Our target was the protein component of ribonuclease P from Hyphomicrobiales: MAMVSEPQDFARKLRRQATKPEDILWELVRNRRINGLKFRRQAPLLAYTVDFLCFERKLAIEIDGNQHLADRDYDAARSVEIESHGFVLIRFRNEEVLNDRDAVVAKIRAAAEAI

Our starting point was a minibinder of 94 residues: SILEAVENLIEQVKENKKAIAEAKAASAKVPPEEFDKSPEYQAVLAALKKDDELNKKVIEMLKKVYGPDSVKEPEYEIDEQIALMELAKKKVEQ

Folding the sequences together gives this model.
Amino acid sequence: MAMVSEPQDFARKLRRQATKPEDILWELVRNRRINGLKFRRQAPLLAYTVDFLCFERKLAIEIDGNQHLADRDYDAARSVEIESHGFVLIRFRNEEVLNDRDAVVAKIRAAAEAI
Amino acid sequence: SILEAVENLIEQVKENKKAIAEAKAASAKVPPEEFDKSPEYQAVLAALKKDDELNKKVIEMLKKVYGPDSVKEPEYEIDEQIALMELAKKKVEQ
């Protein structure tokens, strides 16, 4: 392993290899990669924490595991509360993020443009 | 000095990280009516704008410490800014 001698190499080491859906989605949205918008991960919103949040467009993104998809009525009240404050909430299944990154990006971009 | 400038910038980034967190927490308590106009939400937007300004300063400082071709990213996450600036501080102390 090379010694850390430049900021680019150091930043790469701070970022984990993207193997989990959350990490993959983060690589898609970080650094203003989608429409120049600033997303923040694990962001506090109301009494909740959302996976990704763009405050400028009031756009929240969540990745629901298979267990969450099976319990989607469980999250209905949470979604209503978030949306009552003017936020748009987009949900992706794990397999969408793992298998069709172009569709994930397209859906996020379309949602940001509709706001 | 460069060391003083690096230390000062680290403190500014840390202060704004705290300001962002406090503004988000305050905005979470605002009822839905007129949320977009609330001073709490506007404080969040202002703190995020300050983050953009500090990001530019961090990038310019990293270029000063490591050279103009050392930075390829257009911006860094706020925790990355702090970590990179702490690394830059150690380099300058050498």

The site in question ran from the target's N-terminal helix, around P7 and F10, past loops bearing R15, R30, R32 and R40, to a region around P44, F55 and H85. Everything called binding here was judged from the interfaces of computed structures, so neither structures nor outcomes were measured. The starting binder had no position on the target that could be trusted. A script made one swap at a time in the working design, meaning the best binder up to that point.

We began with P31W, in a binder loop, and the predicted hold on the target loosened. Tryptophan offered a large aromatic surface in place of proline's rigid ring, but neither version docked convincingly, so no contact could explain the difference. The proline stayed.

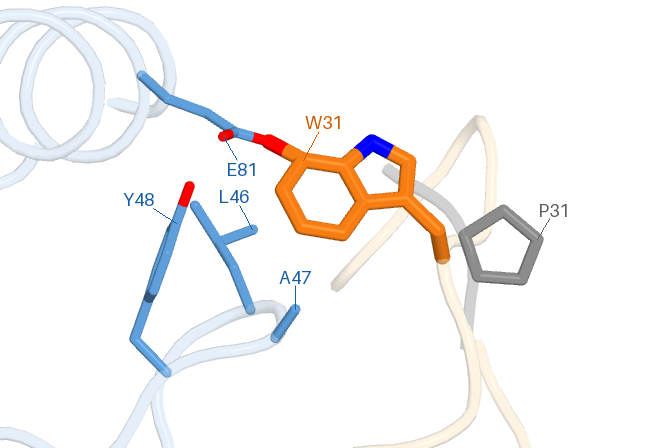
P31W near target L46, A47, Y48 and E81, with the old binder laid onto the new pose, the old side chain gray, the new one orange and target residues blue. Only one of the repeated predictions is pictured each time, with dashes for its possible hydrogen bonds; some don't hold up in repeat predictions, and the text doesn't count them.

Next came D52E, in the binder's third helix, and this variant was predicted to perform worse than the working design. The swap kept the negative charge and lengthened its reach by a carbon. Placement was still uncertain, leaving the cause open, and we kept the aspartate.

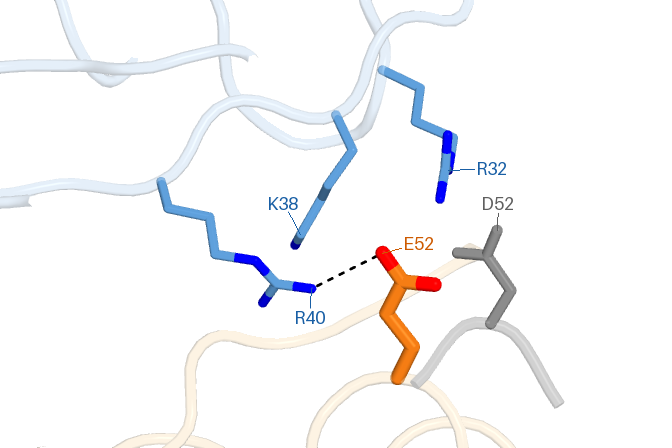
D52E with target R32, K38 and R40.

The third step was P74S, in the loop before the binder's fourth helix, and the modeled complex suggested far tighter binding. With proline there had been no reliable pose. Now the binder settled, and S74 hydrogen-bonded to target N31, including through the backbone. Proline restricts a loop and lacks an amide hydrogen, whereas serine supplies that hydrogen, a hydroxyl and more freedom, which plausibly let the loop fit against N31. This became the working design.

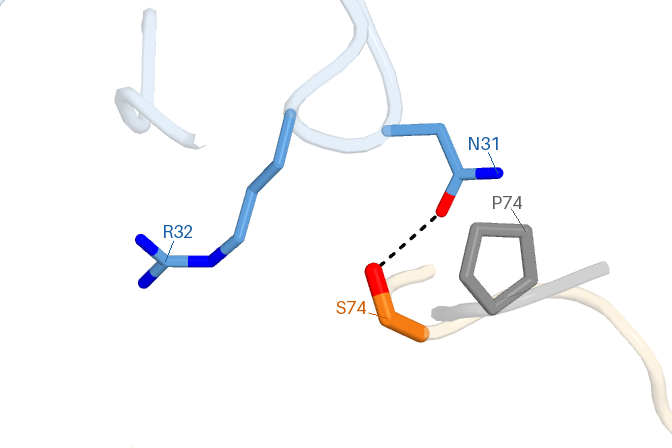
P74S with target N31 and R32.

In the S27T variant, altered in the first helix, predicted recognition of the target was better. Serine and threonine both only grazed target L46, so the local contact explained little. Around it, binder A28 came to rest on L46, the backbone of V30 hydrogen-bonded to target H85, and P32 met target S84. Meanwhile binder F35, V44 and L48 gave up contacts with target A47, P44 and R40, respectively. The added methyl may have encouraged this reseating, and T27 was carried forward.

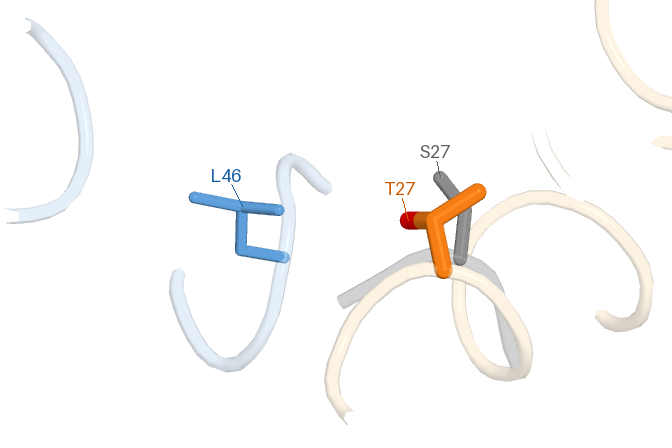
S27T beside target L46, with the old binder laid onto the new pose.

Had we adopted L48F, in the third helix, the prediction was that we would have had a weaker binder. Leucine had lain against target R40, F55 and E56. Phenylalanine kept R40 and F55, traded E56 for P44 and added a backbone hydrogen bond to R40. Other contacts formed nearby, but those just gained by binder A28, V30 and P32 disappeared. The larger ring probably disturbed the seating, and leucine remained.

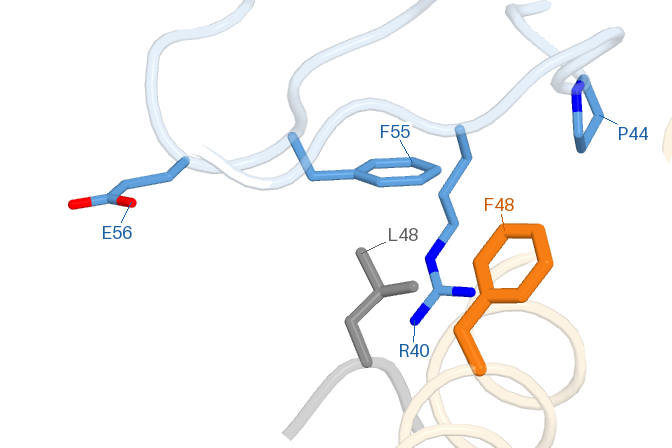
L48F with target R40, P44, F55 and E56.

Then came E73A, in the loop beside S74, which seemed to hurt modeled binding badly. The glutamate had formed salt bridges with target R15 and R30 and a hydrogen bond with N31. Alanine, short and uncharged, merely brushed N31. Binder S74 also lost its backbone bond to N31, and binder E80 its bridge to R15. The acid appeared to anchor this whole stretch, and we retained it.

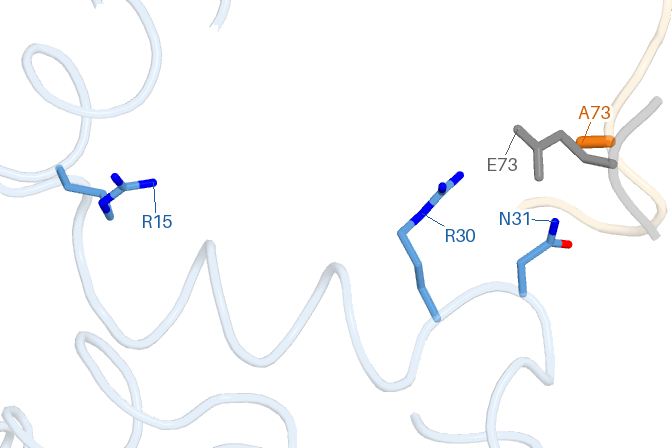
E73A with target R15, R30 and N31.

With D36G, in the second helix, the computed grip on the target slackened. Aspartate had paired with target K58, while glycine made only glancing contact with H85. Binder A28, V30 and P32 again lost their contacts, although D52 gained a bridge to target K38. Both the missing charge and glycine's tendency to unsettle helices could have contributed. D36 stayed.

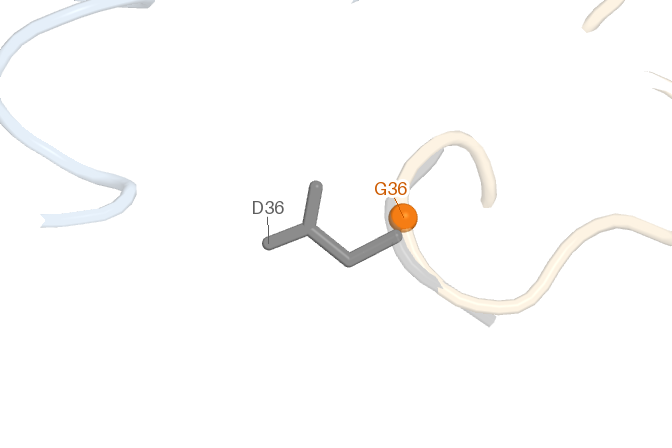
D36G, with the old binder laid onto the new pose and no target residue near enough to draw.

At the eighth step, the K24F variant, changed in the first helix, performed far better than the working design in the prediction. Lysine had lain on target P44 and F55 and hydrogen-bonded to the P44 backbone. Phenylalanine gave up that bond but covered P44, L53 and F55, and binder F35 now reached F55 too. An aromatic ring likely suited this hydrophobic patch better than a flexible chain with a charged tip. F24 joined S74 and T27 in the working design.

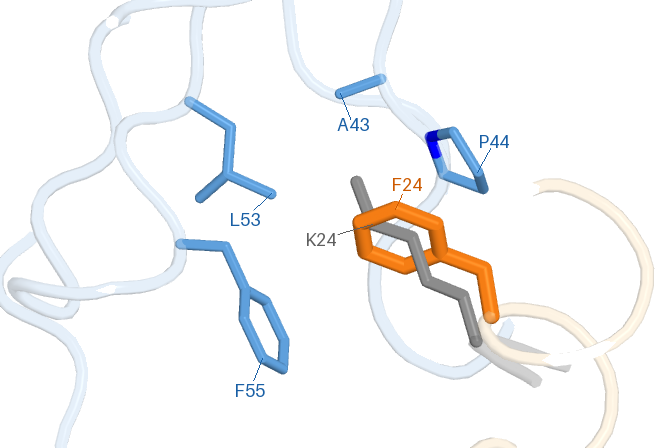
K24F with target A43, P44, L53 and F55.

For E77I, in the loop leading into the fourth helix, the model pointed to looser binding. Glutamate had rested against target W26 and R41 while forming a salt bridge with the arginine. Isoleucine kept only W26. Hydrophobic contact apparently could not replace the charge pair, and the swap was dropped.

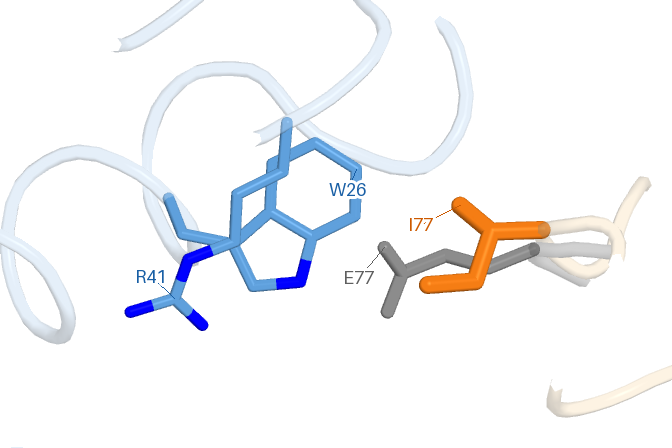
E77I with target W26 and R41.

In the V71I variant, earlier in that loop, predicted recognition was intact. Valine had no consistent partner. The longer isoleucine reached target P7, but binder Y66 lost touch with target E6. The gain and loss may have canceled, and we stayed with valine.

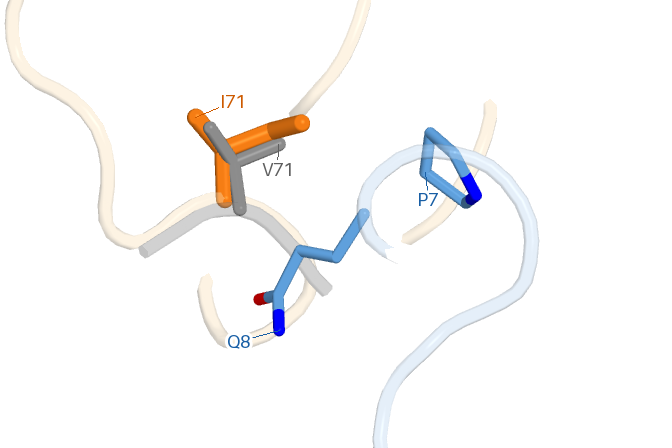
V71I with target P7 and Q8.

Taking A28V, in the first helix, would have roughly matched the working design in expected binding. Alanine had touched target L46, and valine extended that to A47, while binder S70 lost its backbone hydrogen bond to target S5. There seemed to be room for a little more bulk but no reward for it, so alanine remained.

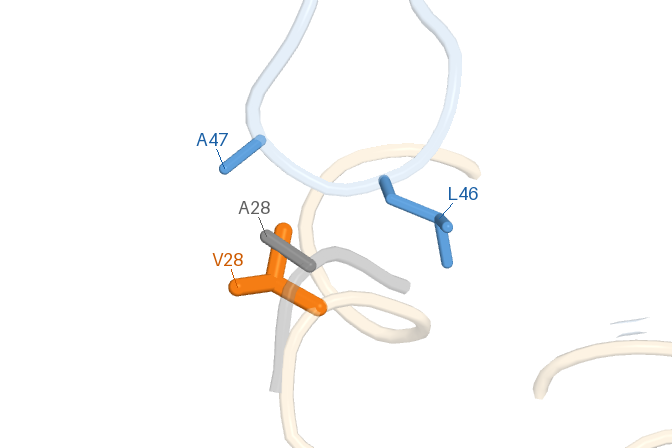
A28V with target L46 and A47.

The swap L48S, back in the third helix, seemed to matter little for modeled binding. Serine abandoned leucine's packing on target R40, F55 and E56 and hydrogen-bonded to R40 instead. Binder F24 also reached R40, and binder D52 moved away from the like charge of E56 and paired with target K38, though S74 lost its backbone bond to N31. Those adjustments may have made up for the lost packing. We kept L48.

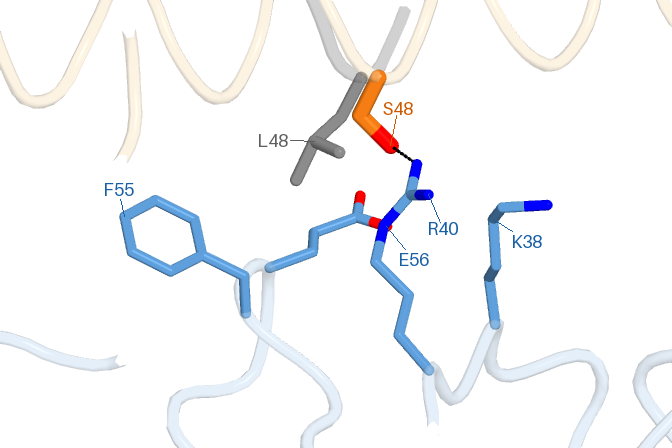
L48S with target K38, R40, F55 and E56.

With L45V, one helical turn away, the binder's predicted hold weakened. Leucine had spanned target F55 and E56, whereas the shorter valine reached only F55. Binder F35 also came off F55, and binder L48 off E56. Leucine's length, and perhaps its greater comfort in a helix, seemed to support the surrounding packing, and it stayed.

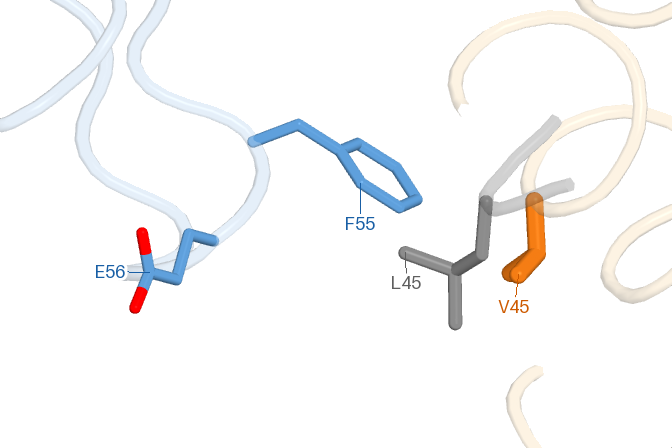
L45V with target F55 and E56.

We returned to the loop with E77Y, and against the target this variant was computed to do worse than the working design. Tyrosine lay against both W26 and R41, as glutamate had, but could not form the salt bridge. Binder E73 also lost its bridges to target R15 and R30, and S74 its backbone bond to N31. Together with the isoleucine result, this suggested that the negative charge mattered here, and E77 was retained.

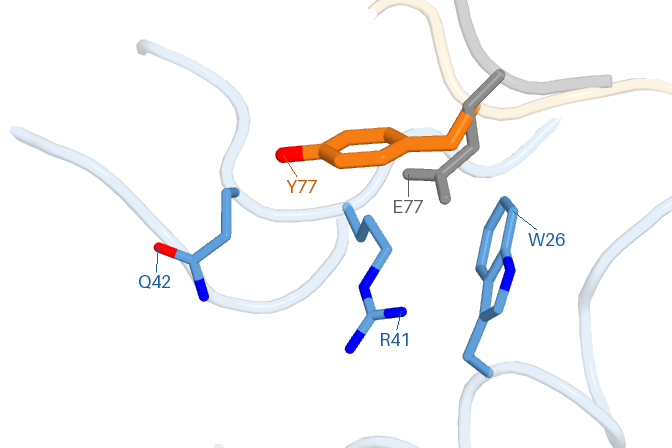
E77Y with target W26, R41 and Q42.

The model of L48D, in the third helix, suggested essentially unchanged binding. Aspartate replaced leucine's packing with a salt bridge to target R40. Binder I20 and F24 both met R40, and D52 again left target E56 and bridged to K38. So this position accepted leucine, serine or aspartate, and only the bulky phenylalanine had cost anything. The working design stood.

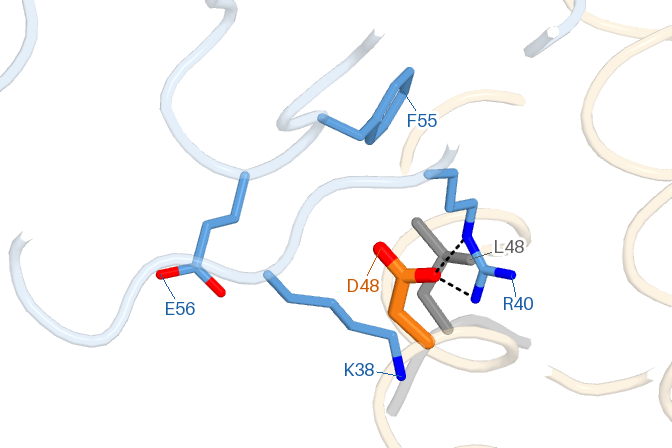
L48D with target K38, R40, F55 and E56.

In the E80P variant, changed in the fourth helix, predicted recognition was far poorer. Glutamate had bridged to target R15, while proline found no lasting partner. The binder shifted, with Y66 leaving target E6 and P7 and S70 losing its backbone bond to target S5. Proline removed a charge and may also have distorted the helix, and this swap could not separate those effects. We kept E80.

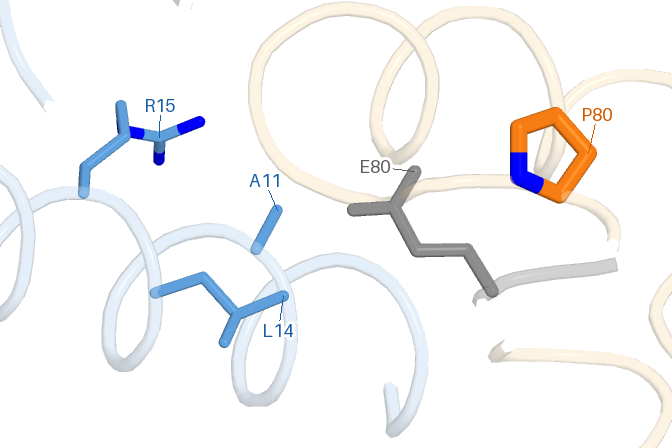
E80P with target A11, L14 and R15.

The best design overall was therefore the one from the eighth step, carrying P74S, S27T and K24F. It had a confidently modeled interface and was predicted to bind far better than the start.

Its sequence was: SILEAVENLIEQVKENKKAIAEAFAATAKVPPEEFDKSPEYQAVLAALKKDDELNKKVIEMLKKVYGPDSVKESEYEIDEQIALMELAKKKVEQ

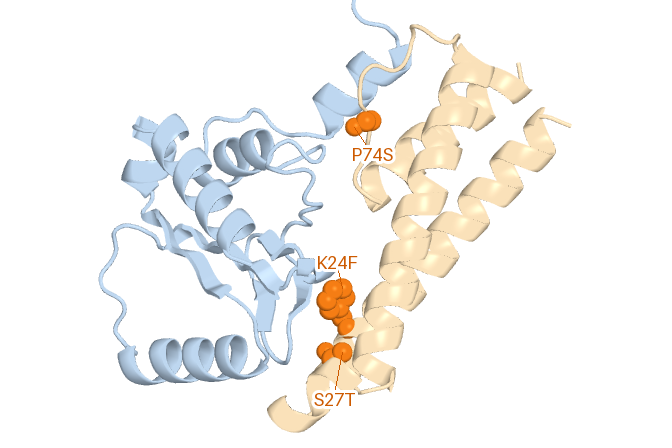
The final complex, with the target pale blue, the binder pale orange and the side chains that differ from the start as orange spheres.

So what did this target want? On its hydrophobic patch of P44, L53 and F55, the predictions favored an aromatic ring at binder position 24 and leucine at 45, with F35, Y41 and V44 also gathered around target F55. On its basic surface they favored acids: binder E73 facing R15 and R30, E77 facing R41, E80 facing R15 and D36 facing K58. They preferred serine to proline at 74, where it could hydrogen-bond to target N31, and threonine to serine at 27, for less clear reasons.

Binder E75, D51 and D52 made further salt bridges, and A83, L84 and L87 covered target F10, though no step tested these contacts in a settled pose. Positions 28 and 71 tolerated slightly larger side chains, and 48 tolerated small polar ones. The predictions argued against trading the paired acids for uncharged residues, putting a bulky ring at 48, shortening the side chain at 45, or placing glycine at 36 or proline at 80.